The binder covered a mostly helical surface of its target, a DUF1033 domain-containing protein from Carnobacterium. Charged, polar and hydrophobic side chains alternated along this face, with a strand and loops at its edge. The binder was an antibody Fv, made of heavy (HC) and light (LC) variable domains. All structures and binding outcomes here were computed, and none was measured experimentally.

Target sequence: MFQVIELQGEYEPWWFFDDWKEQISQIKTFEIFDEALIDYQKKFELLYNEFPSYQTKKQYLAAFWDDEQNEYCPECEDDIQLFHSVMLLKEYNVIE

Starting design: VH: QVQLLESGAELARPGASVKLSCKASGYTDPVYEDQWVRQRPGQGLEWIGAIYPHFGIIRYSQKFKGKATLTADTSSSTASMQLSSLASEDSAVYYCARYVRREEYWGQGTSVTVSS VL: DIQMTQSPSSLSASLGGKVTITCKANQDVDIWLAWYQHKPGKGPRLLIYYTNKLQSGISSRFSGSGSGRDYSFSISNLEPEDAATYYCLQSEYYPYTFGGGTKLEIK

This is the structural model for those sequences.
Amino acid sequence: MFQVIELQGEYEPWWFFDDWKEQISQIKTFEIFDEALIDYQKKFELLYNEFPSYQTKKQYLAAFWDDEQNEYCPECEDDIQLFHSVMLLKEYNVIE
Amino acid sequence: QVQLLESGAELARPGASVKLSCKASGYTDPVYEDQWVRQRPGQGLEWIGAIYPHFGIIRYSQKFKGKATLTADTSSSTASMQLSSLASEDSAVYYCARYVRREEYWGQGTSVTVSS
Amino acid sequence: DIQMTQSPSSLSASLGGKVTITCKANQDVDIWLAWYQHKPGKGPRLLIYYTNKLQSGISSRFSGSGSGRDYSFSISNLEPEDAATYYCLQSEYYPYTFGGGTKLEIK
């Protein structure tokens, strides 16, 4: 089973901090890799067209952001960078 | 501005192969999709296939599987299409296109004429 | 493969008028529908992407709408240079597929 996962949060998806699943906004599951890959590519493309900055890790982890679109964190008393991300995983594991 | 320059016109005999190229110049990004389209005389546009190097995607229309082979050289920003076993039905104008960040660029077209 | 049924196959219209062209898909293609203009001797030109988004540098006289399987494309205030063949293209599913085309003549 393959997962295409969309996330929004305070950090890039590849860190997998203990609370990383709290950033998930959508999960789609596929039995066939080619179908998951096309879904990942389309989600990537939408973000790629919307945001000026991006970074990828491994084959199928991507984060997107705009340096001028930050979110105020009351507990931090400071602005934080918001990341919009997409991942393609196999059995909820990073594909090497 | 990105510009796509296609290779020159081809005149070929039935059964031969030709290789068409499409070179992008100007600003580019490593994330792009190249597509190949043809128009036979008096016919509409036909989608042949696409190559998306960043994702490792290569896909063909069913009609062109075995006929067309797409490759990309990302270091030279050149896409290529090989057409094999040419027949008179393959006489057409062939276009390449590149999609990058909501912008789409088209080559000028390459004429392929297959005659005995 | 997705079949795109484009209508009409040809039409004639007067300067300053409005025309509407339709494409119907045999499956849901969501937002992934584009409209192209093609003139003899030139490469195709993208006019509308994501169903209703105007491509950079294209006149707002061109517009698109639709969802699911049913999509429309319109040209308002027709000008002589609008004489061309117009195509829809779905890109939800590989292989991508064009509609059959609509040849527009300006009287």
């Amino acid at each position: 089973m393959f997962q295409v996962i969309e996330l929004q949060g305070e950090y890039e998806p590849w860190w997998f901090f203990d609370d990383w699943k709290e950033q998930i906004s959508q999960i789609k599951t596929f039995e066939i890799f080619d179908e998951a890959l096309i879904d990942y590519q389309k989600k990537f493309e939408l973000l790629y067209n919307e945001f000026p900055s991006y970074q990828t890790k491994k084959q199928y982890l991507a984060a997107f952001w705009d340096d001028e679109q930050n979110e105020y964190c009351p507990e931090c008393e400071d602005d934080i960078q918001l990341f919009h991300s997409v991942m393609l995983l196999k059995e909820y594991n990073v594909i090497e | 501005q990105v510009q796509l320059l296609e290779s020159g016109a081809e005149l070929a005999r039935p059964g031969a192969s030709v290789k068409l190229s499409c070179k992008a110049s100007g600003y580019t990004d490593p994330v792009y999709e190249d597509q190949w389209v043809r128009q036979r005389p008096g016919q509409g546009l036909e989608w042949i296939g696409a190559i998306y190097p960043h994702f490792g995607i290569i896909r063909y229309s069913q009609k062109f599987k075995g006929k067309a082979t797409l490759t990309a050289d990302t270091s030279s920003s050149t896409a290529s299409m090989q057409l094999s076993s040419l027949a008179s039905e393959d006489s057409a104008v062939y276009y390449c296109a590149r999609y990058v960040r909501r912008e789409e660029y088209w080559g000028q077209g390459t004429s392929v004429t297959v005659s005995s | 493969d997705i079949q795109m049924t484009q209508s009409p196959s040809s039409l004639s219209a007067s300067l300053g008028g409005k025309v509407t062209i339709t494409c119907k898909a045999n499956q849901d293609v969501d937002i992934w529908l584009a409209w192209y203009q093609h003139k003899p001797g030139k490469g195709p030109r993208l006019l509308i992407y994501y169903t209703n988004k105007l491509q950079s540098g294209i006149s707002s006289r061109f517009s698109g709408s639709g969802s699911g399987r049913d999509y429309s494309f319109s040209i308002s205030n027709l000008e002589p240079e609008d004489a061309a063949t117009y195509y829809c293209l779905q890109s939800e599913y590989y292989p991508y597929t064009f509609g059959g085309g609509t040849k527009l003549e300006i009287k």

Numbering runs sequentially along each chain, without an antibody scheme. Binder residues carry HC or LC, and unprefixed residues belong to the target.

At the start, CDR-H2 lay along the helix from Asp34 to Phe44, while CDR-H1 met Phe44, Tyr48 and Tyr54. CDR-H3 reached from Glu45 to Phe51, and the light chain touched Ile38, Lys42, Leu46 and Asn49. Each trial edited the current lead, the best design up to that point.

## Trial 1: HC 54

With phenylalanine in place of HC His54, the target was predicted to be bound better than by the starting design. Both rings packed against Phe44 from CDR-H2, so the partner stayed the same. A wholly nonpolar ring probably suited this aromatic neighbour better than a polar imidazole. The edit was carried forward.

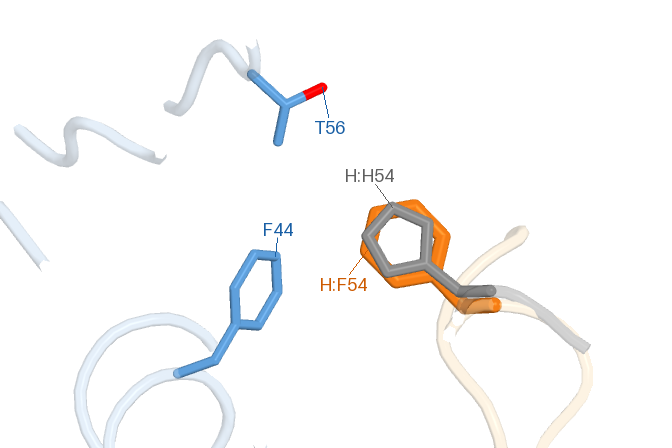
Phenylalanine in place of HC His54 near Phe44 and Thr56, with the old side chain gray, the new one orange and target residues blue. Dashes in these pictures mark polar contacts in a single prediction; the text follows the consensus of the predictions, so the two can differ.

## Trial 2: HC 57 and 101

For glutamine in place of HC Ile57 and leucine in place of HC Arg101, the computed outcome was a large loss. Isoleucine had rested on Leu37 and Gln41, but glutamine kept only Leu37. In CDR-H3, leucine still lay against Tyr48, yet its hydrocarbon side chain could not replace arginine's hydrogen bonds to the backbone of Tyr48 and Phe51. Either change could have been costly, and neither was kept.

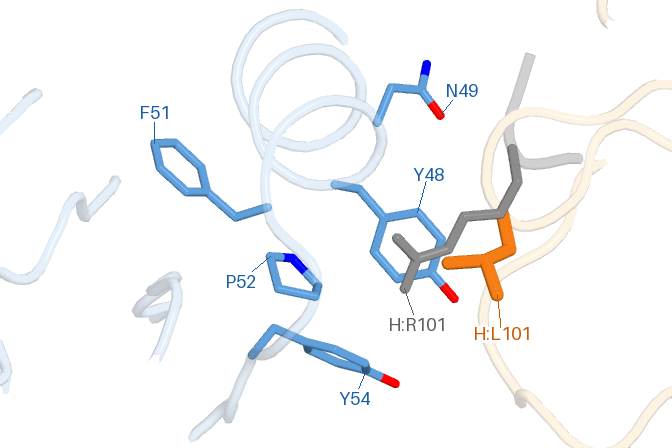
Leucine in place of HC Arg101, with Tyr48, Asn49 and Phe51.

## Trial 3: HC 55 and 99

Leucine in place of HC Phe55 and tryptophan in place of HC Tyr99 were evaluated together and helped predicted binding. Leucine retained Tyr40 and Gln41 and exchanged Phe44 for Tyr60. Tyrosine had packed on Glu45 and hydrogen-bonded to Asn49, whereas tryptophan bonded to Glu45, a natural partner for its indole NH.

Nearby, HC Glu33 gained a hydrogen bond to Gln41, HC Phe54 reached Thr56 and HC Ile57 met Ile38, although LC Tyr50 lost its bond to Asn49. The credit could not be divided, and both edits entered the current lead.

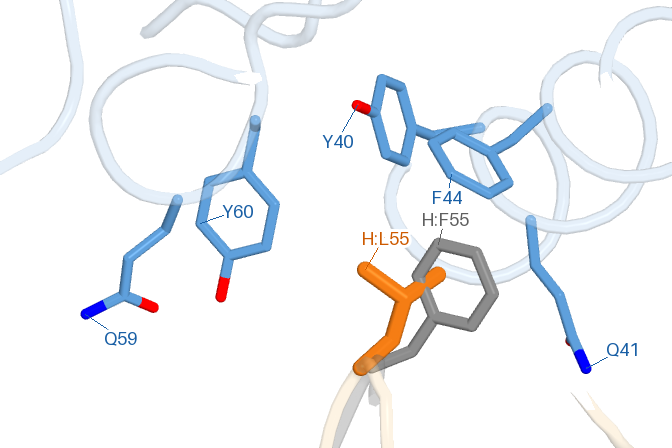
Leucine in place of HC Phe55, with Tyr40, Gln41, Phe44 and Tyr60.

## Trial 4: HC 55 and LC 93

Following alanine in place of HC Leu55 and aspartate in place of LC Tyr93, modelled binding was far weaker than in the current lead. Alanine kept Gln41 but fell short of Tyr40 and Tyr60, and neighbouring hydrogen bonds to Gln41 and Glu45 disappeared. LC 93 only grazed Lys42 in either form. The contacts suggested that HC 55 needed more bulk, though the edits were not separated.

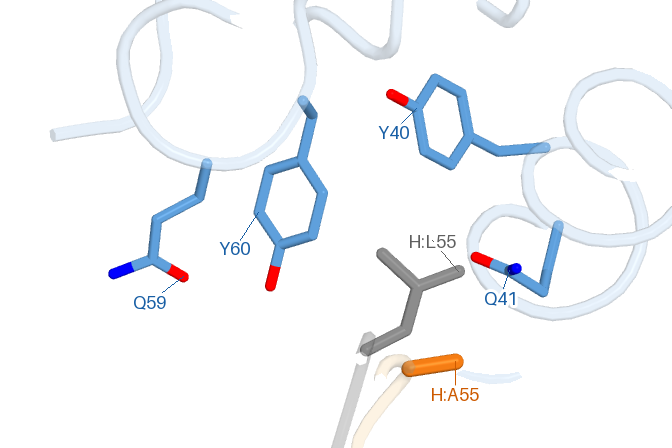
Alanine in place of HC Leu55, with Tyr40, Gln41 and Tyr60.

## Trial 5: HC 101 and LC 32

The predicted outcome of leucine in place of HC Arg101 and phenylalanine in place of LC Trp32 was a loss. Leucine again preserved packing on Tyr48 while giving up the hydrogen bonds, here to Tyr48 and Asn49. The smaller CDR-L1 ring still covered Lys42 and Leu46, but the backbone of LC Glu92 no longer bonded to Lys42. Lost polar contacts were a plausible cause.

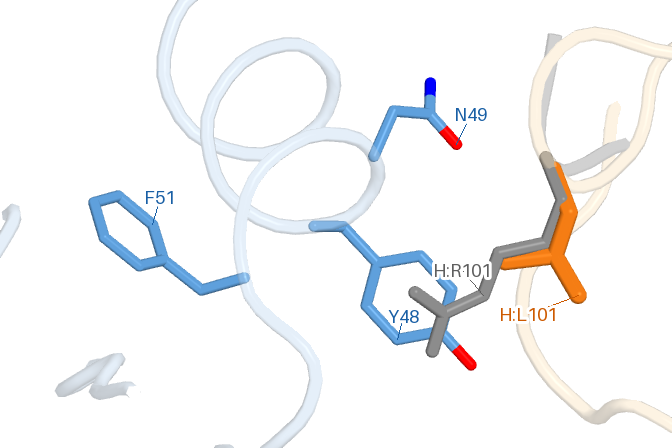
Leucine in place of HC Arg101, beside Tyr48, Asn49 and Phe51.

## Trial 6: HC 101

Lysine in place of HC Arg101 neither helped nor hurt computed binding appreciably. It kept the packing on Tyr48 and the hydrogen bond to that residue's backbone, while dropping arginine's other bonds. LC Tyr50 regained Asn49, and LC Glu92 lost its backbone bond to Lys42. A long, positive hydrogen-bond donor of either kind seemed sufficient. The current lead stayed unchanged.

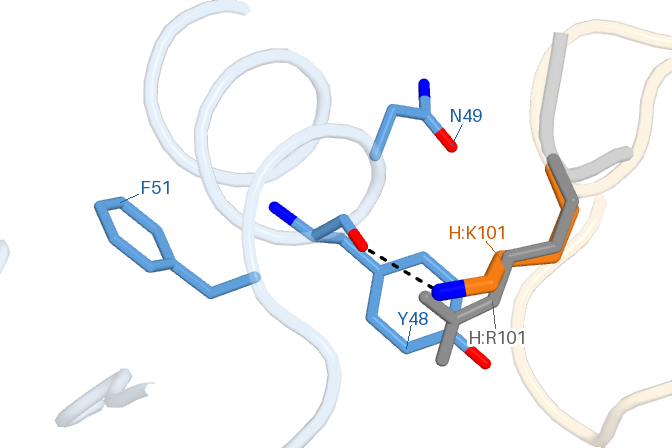
Lysine in place of HC Arg101, with Tyr48, Asn49 and Phe51.

## Trial 7: HC 52 and 54

With glutamine in place of HC Tyr52 and histidine in place of HC Phe54, the target was expected to be bound less well than by the current lead. Glutamine stayed against Gln41 but lacked tyrosine's hydrogen bond to Glu45, which turned to the light chain for new contacts. Histidine kept Phe44 and lost Thr56. Reversing the first trial's edit probably contributed to the decline.

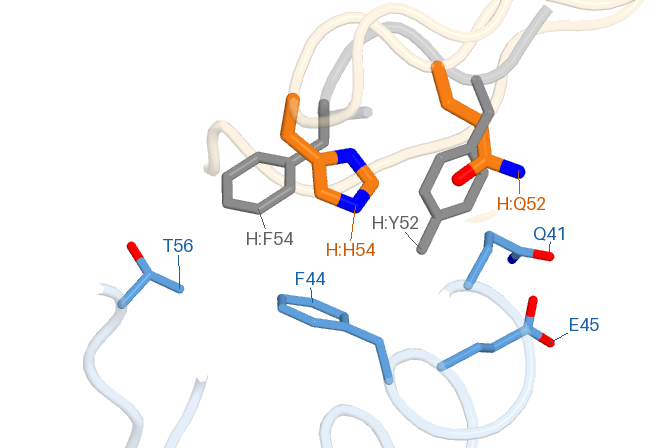
Glutamine in place of HC Tyr52 and histidine in place of HC Phe54, with Gln41, Phe44, Glu45 and Thr56.

## Trial 8: LC 92 and 94

Aspartate in place of LC Glu92 and aspartate in place of LC Tyr94 produced a predicted loss. The shorter acid at LC 92 preserved both the salt bridge and the backbone bond to Lys42. Tyrosine had packed on Ile38 and bonded to Gln41, whereas its replacement hardly reached Ile38. CDR-H2 also shed contacts. A small charged group beside hydrophobic Ile38 looked the likelier problem.

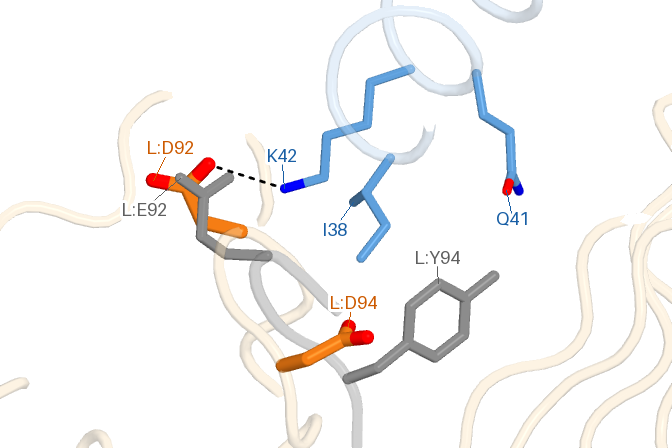
Aspartates in place of LC Glu92 and LC Tyr94, with Ile38, Gln41 and Lys42.

## Trial 9: HC 29 and 52

Asparagine in place of HC Asp29, together with leucine in place of HC Tyr52, hurt modelled binding. Aspartate had packed against Tyr48 and hydrogen-bonded to it, but asparagine only brushed it, perhaps because a neutral amide is a weaker acceptor. Leucine maintained contact with Gln41 and could not bond to Glu45. HC Glu33 also lost its bond to Gln41, so the cause remained unassigned.

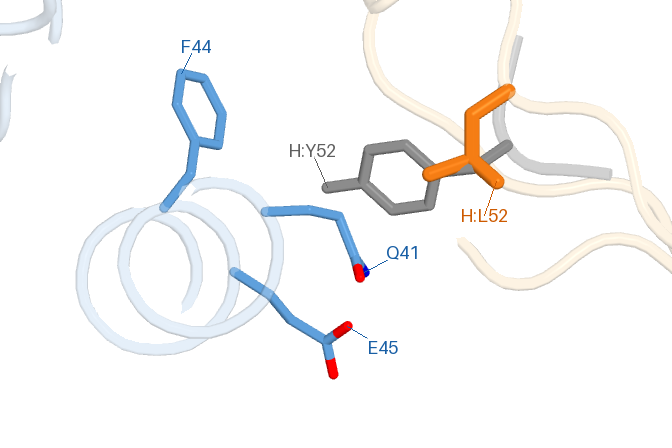
Leucine in place of HC Tyr52, with Gln41, Phe44 and Glu45.

## Trial 10: HC 52 and LC 50

Following histidine in place of HC Tyr52 and histidine in place of LC Tyr50, predicted binding fell far below that of the current lead. At HC 52, histidine reproduced both the Gln41 packing and the Glu45 bond. In CDR-L2, however, the smaller ring largely withdrew from Leu46. HC Trp99 also lost its bond to Glu45, and HC Leu55 left Tyr60. Keeping one residue's contacts had not protected the surrounding interface.

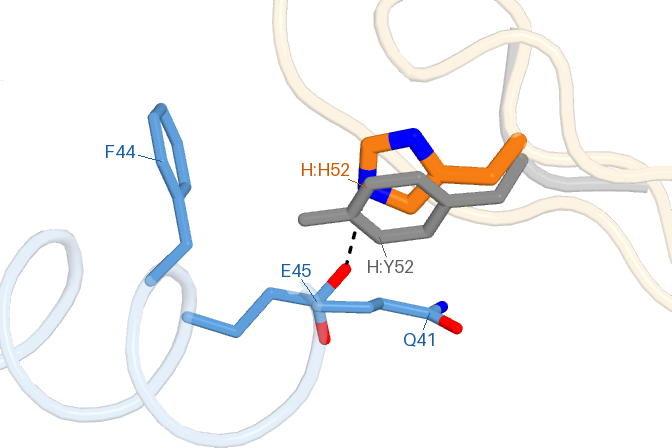
Histidine in place of HC Tyr52, with Gln41, Phe44 and Glu45.

## Trial 11: HC 52

The computed outcome of glutamine in place of HC Tyr52, this time alone, was a loss. The Glu45 bond vanished and little contact with Gln41 remained. HC Trp99, LC Trp32 and LC Tyr50 all gained contacts with Glu45, apparently without compensating. Glutamine was thus unfavorable by itself, possibly because it filled the space less well than the ring.

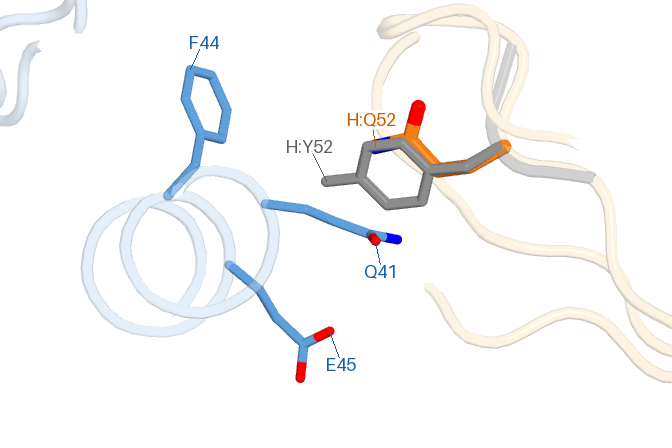
Glutamine in place of HC Tyr52, with Gln41, Phe44 and Glu45.

## Trial 12: HC 52 and 59

Methionine in place of HC Tyr52 and lysine in place of HC Arg59 left predicted binding about level. Lysine preserved the salt bridge to Asp34. Methionine packed on Gln41 without bonding to Glu45, which gained the same contacts as in the previous trial. That bond therefore seemed dispensable in this combination, although the contacts did not explain why methionine fared better than leucine. Neither edit was adopted.

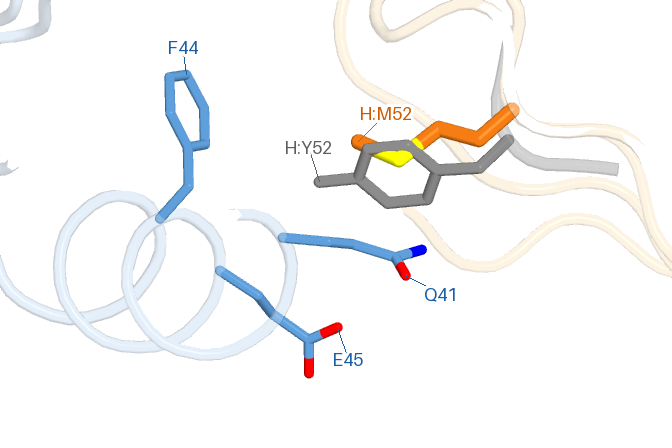
Methionine in place of HC Tyr52, with Gln41, Phe44 and Glu45.

## Trial 13: HC 101 and 103

With lysine in place of HC Arg101 and glycine in place of HC Glu103, the target was predicted to be bound better than by the current lead. Arginine had bonded to Tyr48 and Asn49; lysine bonded to the backbone of Tyr48 and Phe51 and packed on Tyr48 and Asn49. New hydrogen bonds joined HC Tyr27 to Tyr48, HC Asp29 to Tyr54, and the HC Arg102 backbone to Asn49.

HC 103 made no lasting target contact in either form. Since lysine alone had been neutral, glycine probably mattered indirectly, perhaps by letting CDR-H3 settle around the helix end. Both edits were carried forward.

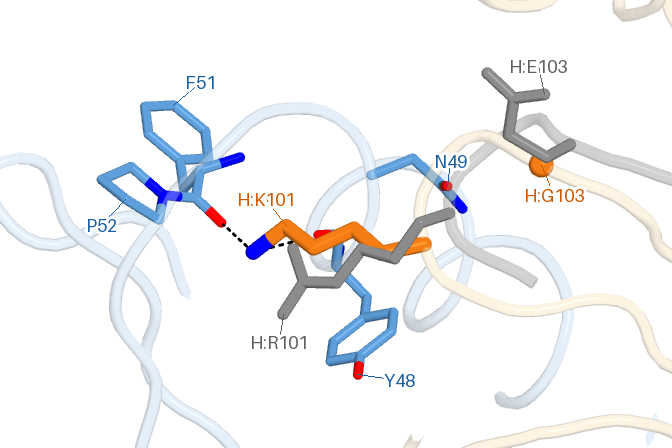
Lysine in place of HC Arg101 and glycine in place of HC Glu103, with Tyr48, Asn49 and Phe51.

## Trial 14: LC 32 and 94

For phenylalanine in place of LC Trp32 and phenylalanine in place of LC Tyr94, the modelled outcome was a large loss. The smaller ring at LC 32 held Leu46 but let go of Lys42. At LC 94, removing the hydroxyl preserved Ile38 packing and erased the bond to Gln41. LC Glu92 gained a salt bridge to Lys42, but aromatic character alone seemed insufficient for this pair.

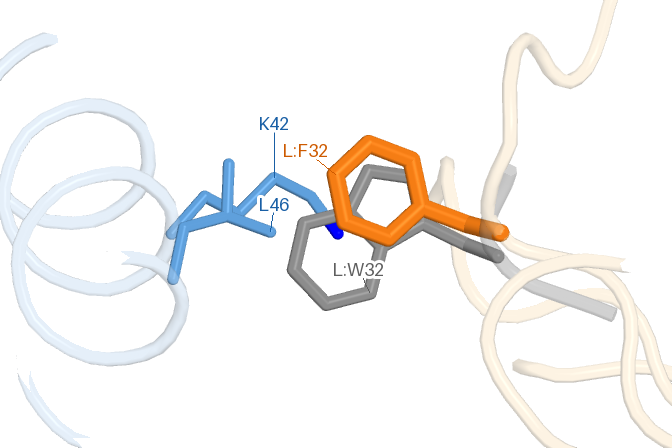
Phenylalanine in place of LC Trp32, with Lys42 and Leu46.

## Trial 15: HC 101 and LC 50

Asparagine in place of HC Lys101 and asparagine in place of LC Tyr50 hurt computed binding. At HC 101, only the Tyr48 packing survived, with no bonds to the target backbone. At LC 50, the Asn49 bond was lost and Leu46 was scarcely contacted. Asparagine can donate hydrogen bonds, but was probably too short at these positions.

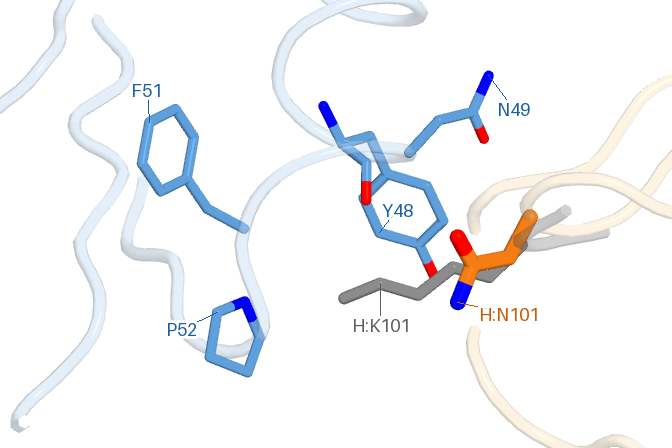
Asparagine in place of HC Lys101, with Tyr48, Asn49 and Phe51.

## Trial 16: HC 31 and 57

Following threonine in place of HC Val31 and phenylalanine in place of HC Ile57, predicted binding was far poorer than in the current lead. Valine had nestled among Phe44, Tyr48 and Tyr54, and isoleucine against Leu37, Ile38 and Gln41. The variant could not be placed reliably on the target, so its contacts offered no explanation. A hydroxyl among aromatic rings or an oversized ring against the helix might have been responsible.

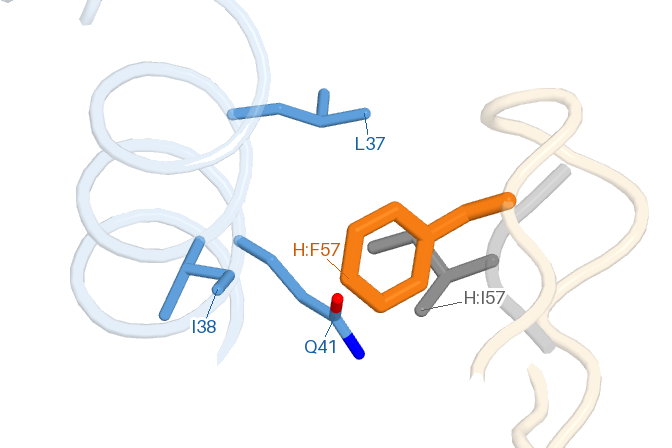
Phenylalanine in place of HC Ile57, with Leu37, Ile38 and Gln41.

## The resulting design

The best design came from trial 13, combining HC Phe54, Leu55, Trp99, Lys101 and Gly103 with an unchanged light chain. Its predicted binding was far better than at the start, and its interface was modelled with confidence.

Final design: VH: QVQLLESGAELARPGASVKLSCKASGYTDPVYEDQWVRQRPGQGLEWIGAIYPFLGIIRYSQKFKGKATLTADTSSSTASMQLSSLASEDSAVYYCARWVKRGEYWGQGTSVTVSS VL: DIQMTQSPSSLSASLGGKVTITCKANQDVDIWLAWYQHKPGKGPRLLIYYTNKLQSGISSRFSGSGSGRDYSFSISNLEPEDAATYYCLQSEYYPYTFGGGTKLEIK

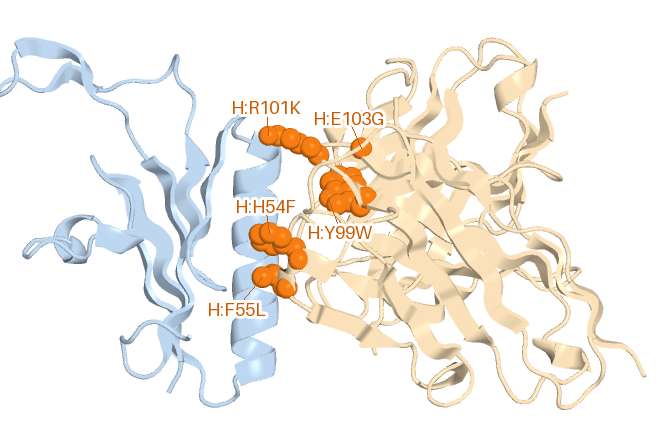
The whole final complex, with the target pale blue, the binder pale orange and side chains differing from the start as orange spheres.

## What the target wanted

The predictions favored nonpolar packing along the helix: HC Phe54 on Phe44, HC Leu55 against Tyr40 and Tyr60, HC Ile57 on Leu37 and Ile38, and HC Val31 among the target's aromatics. Around this they favored a positive charge at HC 59 for Asp34, an acid at HC 29 for Tyr48 and Tyr54, and HC Trp99 and Tyr52 for Glu45. The helix end suited a long, positive donor at HC 101, with lysine doing best alongside HC Gly103. In the light chain, Trp32, Tyr50 and Tyr94 supplied broad rings capable of hydrogen bonding.

The predictions disfavored glutamine at HC 52 and, with less certainty because the edits came in pairs, alanine at HC 55, leucine or asparagine at HC 101, departures from HC Val31 and Ile57, and smaller replacements for those light-chain rings.